Editing an antibody Fv against a bacterial nitroreductase family protein

The target is a bacterial nitroreductase family protein, with the sequence: MNETIKSILSRRSIKEYKPEQIKAEELEMILLAGRYAPSGMNRQPWLFVVIQNKDVLLKINEILQRNRPKNMPAPPPGQKRPNPLETAPTLIVVFGQDDMFTTIYDCTLAMGNMMIAATSLGIGSNWVHAVVKDLFTSEEGKALKKEWGVPDEYIPYAAAVFGYKAAEPIQRSPRKDGVVKIIN

The starting Fv, numbered sequentially along each of its heavy and light chains, is: VH: EVQLVESGAEVKKPGASVKVSCKASGYTFTDAWMHWVRQAPGQRLEWMGWIDPNSGETKYSQKFQDRVTITRDTSASTAYMELSSLRSEDTAIYYCARGMPPENNVLIYSHLLILEYWGQGTLVTVSS VL: QSALTQPASVSGSPGQSITISCTGTSSDVENHDSVSWFQQHPGKAPKLMLYDVSKRPSGVSSRFSGSKSGNTASLTISGLQAEDEADYYCSSKLILLRVVFGGGTKLTVL

All structures and binding outcomes here come from computation, not experiment.

The first step, heavy p.Glu57Phe, is predicted to be very harmful. In the starting design, this CDR-H2 glutamate rests against target Lys23 and Ala24 and hydrogen bonds to the backbone of Ala24 and Glu25. That is where a target loop turns into a helix, and the free backbone amides at the start of a helix are natural partners for a carboxylate. Phenylalanine cannot accept those bonds, and the variant has no reliable pose.

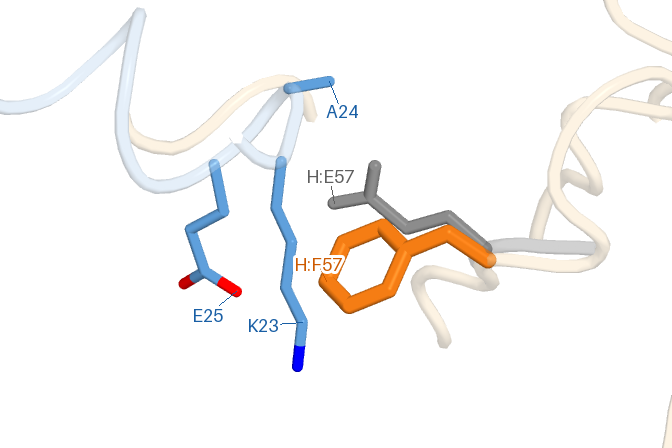
Heavy p.Glu57Phe overlaid on the earlier pose beside target Lys23, Ala24 and Glu25, with the old side chain gray, the new one orange and the target blue. Each close-up shows one of several predicted models, with close polar atoms joined by dashes; the text follows the consensus of the predictions, so the two can differ.

Light p.His32Met + p.Val35Ala is expected to enhance affinity over the starting design and becomes the current lead. Neither CDR-L1 position holds a steady target contact, before or after. Nearby, however, light Glu30 now packs against and hydrogen bonds to target Tyr36, and no longer sits close to the like-charged Glu28. Heavy Lys59 adds packing against target Glu25, while heavy Val106 loses touch with Trp148. The effect is probably indirect, perhaps a resettling of the loop, and neither edit can be credited alone.

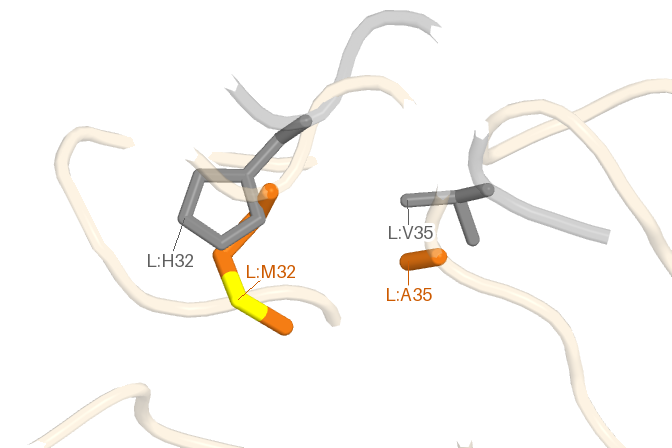
Light p.His32Met + p.Val35Ala, with no target residue close enough to draw.

With heavy p.Glu57Ser, the design scores far below the current lead, and its placement on the target is uncertain. Serine can hydrogen bond, but it is short and neutral, so it probably cannot reach and cap the helix as glutamate does.

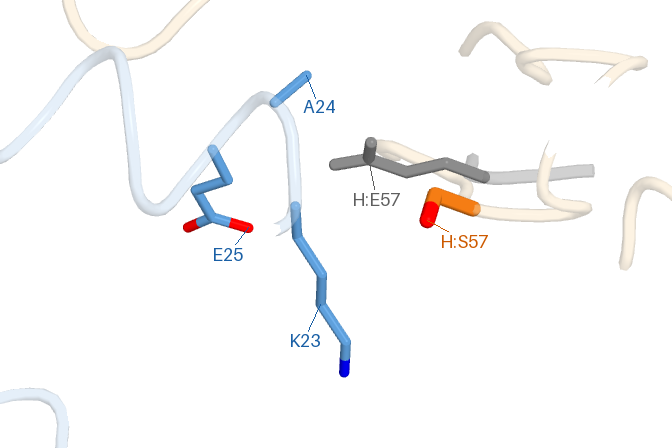
Heavy p.Glu57Ser with target Lys23, Ala24 and Glu25.

Heavy p.Glu57Lys is expected to be a much weaker binder, again without a dependable pose. Lysine has the reach, but it offers hydrogen bond donors to amides that need an acceptor, and would bring positive charge near target Lys23.

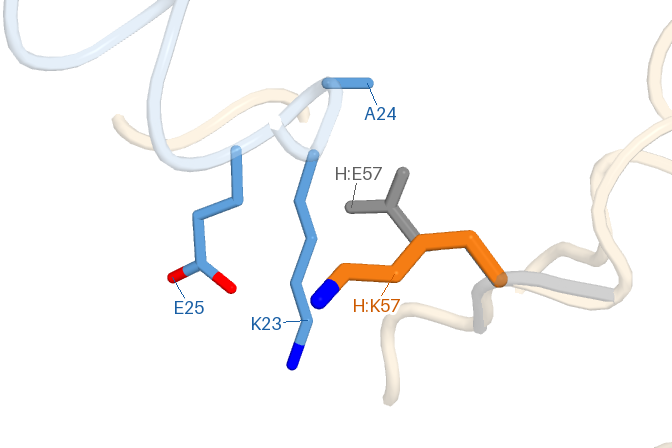
Heavy p.Glu57Lys overlaid on the earlier pose, with target Lys23, Ala24 and Glu25.

The next step, heavy p.Glu57Trp, is predicted to reduce affinity sharply, and the model settles on no clear complex. Aromatic, small polar and basic replacements all fare alike, which suggests that the common cause is losing the carboxylate and its backbone bonds.

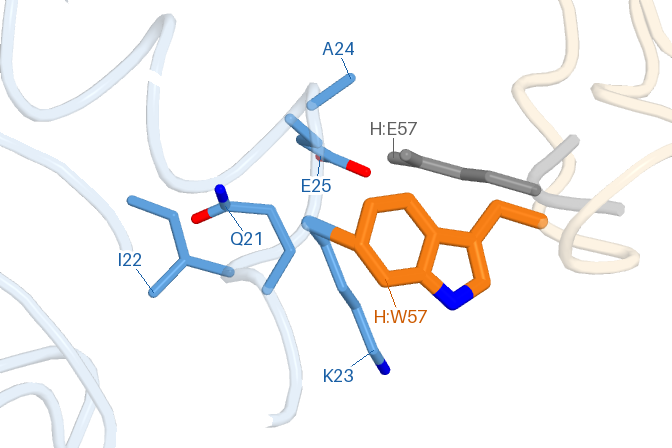
Heavy p.Glu57Trp with target residues Gln21 through Glu25.

In CDR-L3, light p.Leu96Glu scores far below the current lead. The leucine packs against target Met29, whereas the glutamate gives up that contact and lies near target Glu25, another acid. Heavy Lys59 also loses its packing on Glu25. Heavy Val106 regains target Trp148 and light Lys93 forms a salt bridge with Glu28, but these apparently cannot offset trading a hydrophobic contact for charge repulsion.

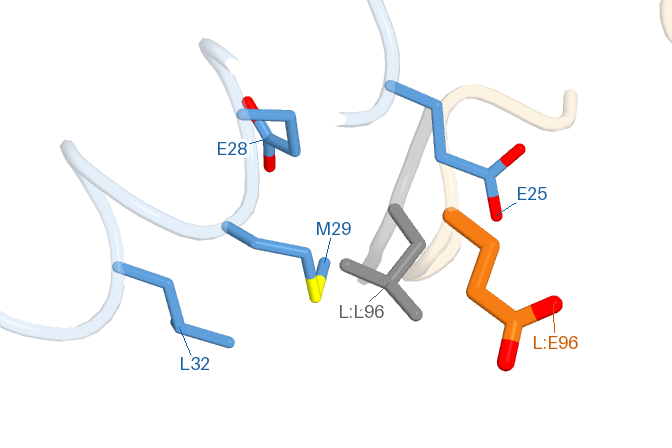
Light p.Leu96Glu with target Glu25, Glu28, Met29 and Leu32.

Next door, light p.Leu97Glu is predicted to be strongly harmful. Leu97 lies against target Ala24 and Glu28, one helical turn apart. The variant yields no trustworthy pose, but a glutamate here would replace nonpolar packing with a negative charge beside an already acidic surface.

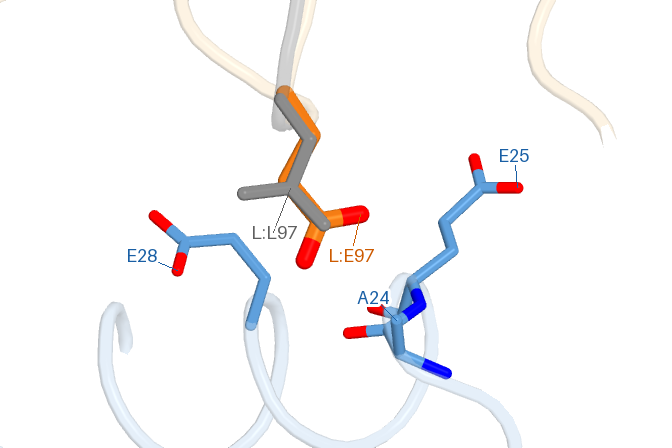
Light p.Leu97Glu overlaid on the earlier pose, with target Ala24, Glu25 and Glu28.

Heavy p.Tyr109Trp is expected to give a stronger binder and becomes the current lead, keeping both CDR-L1 edits. The CDR-H3 tyrosine touches target Ala24 and Leu27. Tryptophan retains both, extends along the helix to Glu28 and Leu31, and hydrogen bonds to Glu28. The indole seems well matched to this mixed surface, with a broad face for the leucines and an NH for the acid.

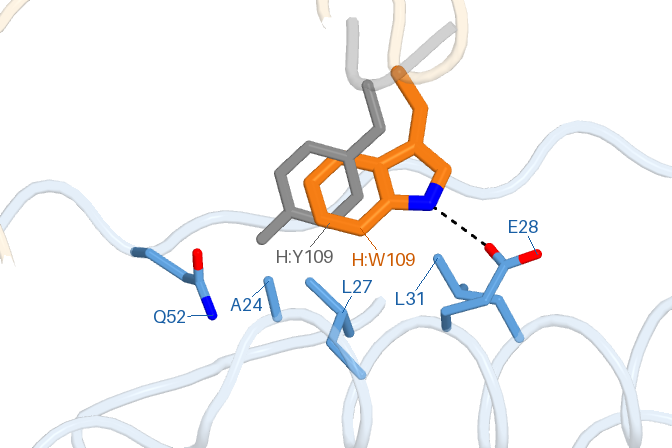
Heavy p.Tyr109Trp with target Ala24, Leu27, Glu28, Leu31 and Gln52.

Light p.Lys93Phe is expected to reduce affinity greatly, and no convincing pose emerges. In the current lead, this CDR-L3 lysine's only notable contact is a like-charge approach to target Arg35, which does not explain the loss. It does pair with target Glu28 in the starting design, so its charge may still help near that acid, or the ring may disturb the loop.

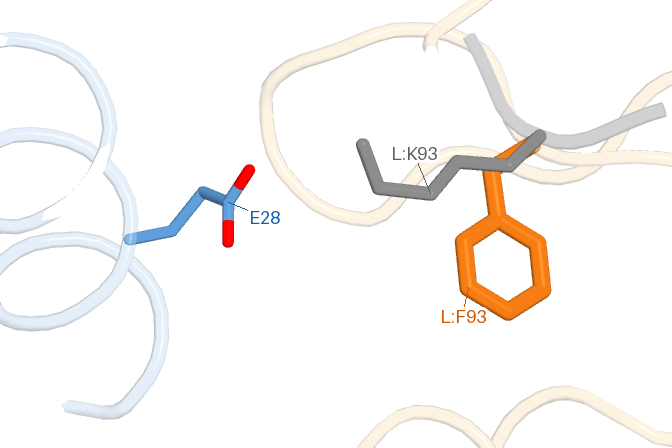
Light p.Lys93Phe with target Glu28.

Light p.Ile95Lys is predicted to be harmless, scoring about level with the current lead, and is not carried forward. The isoleucine has no lasting contact with the target, and the lysine only grazes Tyr36. This position seems peripheral enough to take a charge without gaining from it.

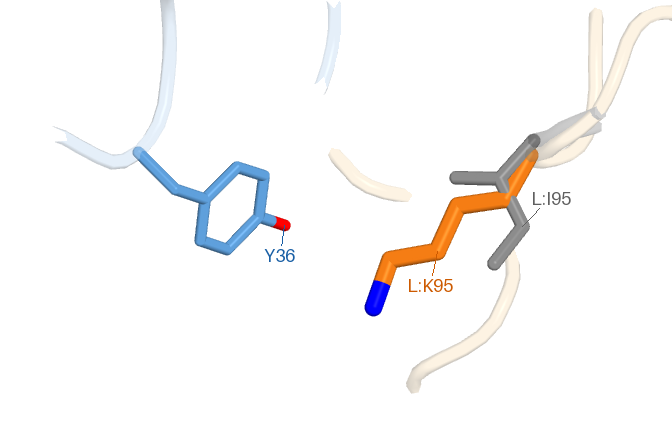
Light p.Ile95Lys with target Tyr36.

With light p.Leu97Tyr, the design is expected to be a far weaker binder, and its pose is unresolved. Tyrosine offers plenty of nonpolar surface, but its long, flat ring may not fit where leucine sits against target Ala24 and Glu28.

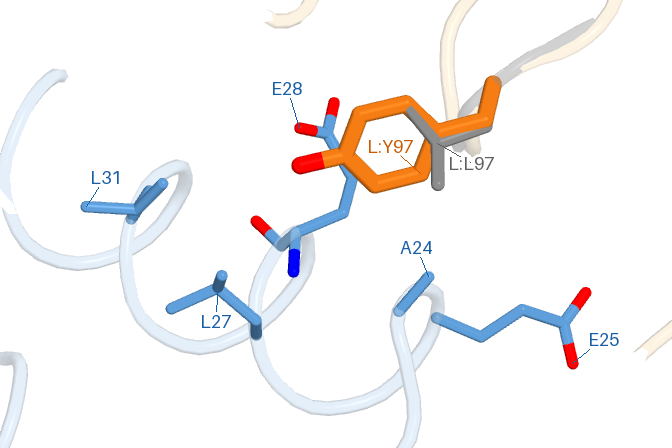
Light p.Leu97Tyr overlaid on the earlier pose, with target Ala24, Glu25, Leu27, Glu28 and Leu31.

Light p.Leu97Arg also scores far below the current lead, with no credible placement. Arginine might in principle pair with target Glu28, yet both charges and an aromatic ring are now disfavored here. The likeliest reading is that the site needs leucine's compact, nonpolar shape.

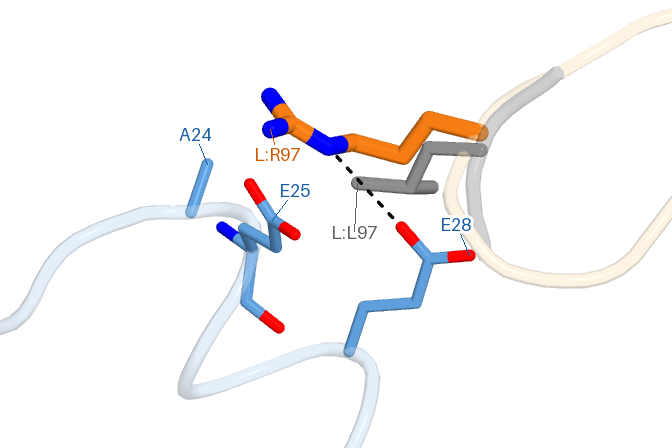
Light p.Leu97Arg with target Ala24, Glu25 and Glu28.

The edit light p.Leu96Thr is predicted to be very harmful, and leaves the binding mode uncertain. Threonine is uncharged, so repulsion is unlikely to be the whole story at this position. Both threonine and glutamate remove the hydrophobic side chain that reaches target Met29, and that is probably the shared cost.

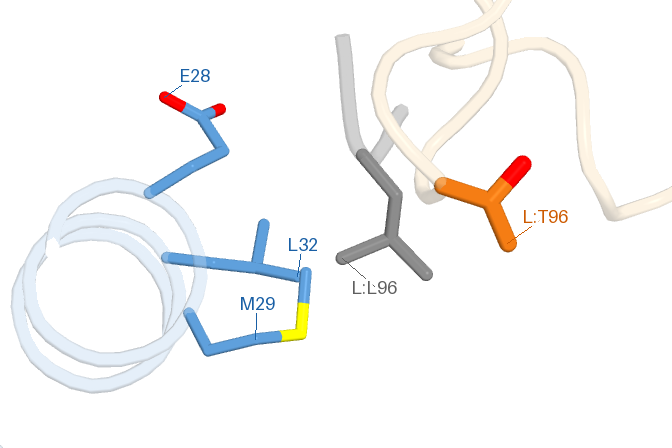
Light p.Leu96Thr with target Glu28, Met29 and Leu32.

Heavy p.Trp109Ile is expected to be a weaker binder than the current lead and is not kept. Isoleucine still touches target Leu27, but loses Ala24, Glu28, Leu31 and the hydrogen bond. Across isoleucine, tyrosine and tryptophan, the pattern suggests that hydrophobicity alone is not enough, and that covering the helix and bonding to Glu28 matter.

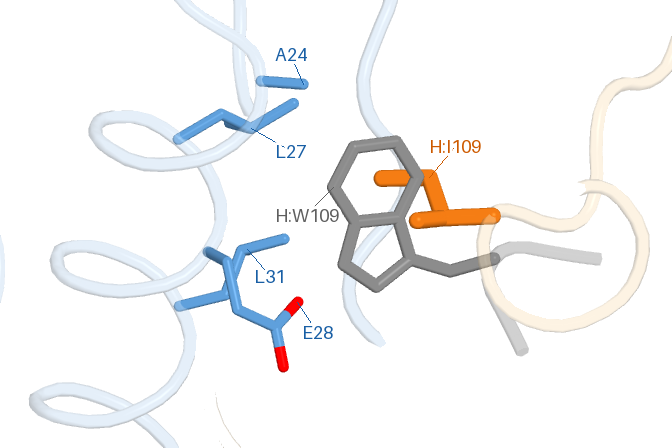
Heavy p.Trp109Ile with target Ala24, Leu27, Glu28 and Leu31.

The best design overall combines light p.His32Met + p.Val35Ala with heavy p.Tyr109Trp. It scores far above the start, and its interface is modelled with confidence. Its sequence is: VH: EVQLVESGAEVKKPGASVKVSCKASGYTFTDAWMHWVRQAPGQRLEWMGWIDPNSGETKYSQKFQDRVTITRDTSASTAYMELSSLRSEDTAIYYCARGMPPENNVLIWSHLLILEYWGQGTLVTVSS VL: QSALTQPASVSGSPGQSITISCTGTSSDVENMDSASWFQQHPGKAPKLMLYDVSKRPSGVSSRFSGSKSGNTASLTISGLQAEDEADYYCSSKLILLRVVFGGGTKLTVL

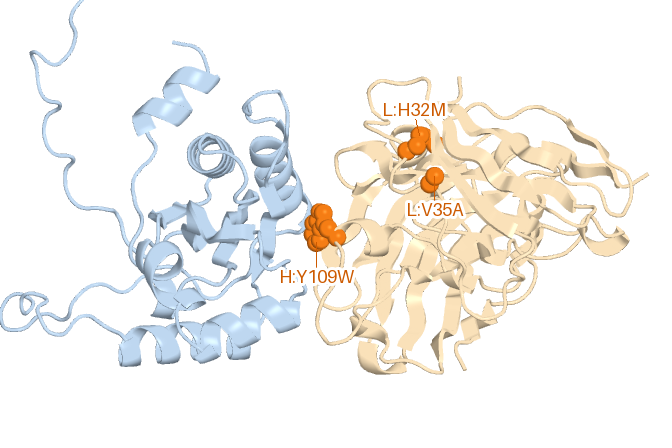
The final complex, with the target pale blue, the binder pale orange and the side chains that differ from the start as orange spheres.

The predictions favor a binder that grips the target's helical stretch from Ala24 to Tyr36. They call for glutamate at heavy 57 to meet the backbone at its start, tryptophan at heavy 109 to span Ala24, Leu27, Glu28 and Leu31, and leucines at light 96 and 97 to cover Met29 and the Ala24–Glu28 patch. Light Lys93 is worth keeping, as is the Met32 and Ala35 pair, though their roles are less clear. Further contacts, not tested by editing, link heavy Trp33 to target Ala24, heavy Lys59 to Glu25, heavy Val106 to Trp148, and light Glu30 to Arg35 and Tyr36. Light 95 tolerates lysine. The predictions argue against removing the carboxylate at heavy 57, shrinking heavy 109, making light 96 polar or acidic, and putting a charge or a bulky ring at light 97.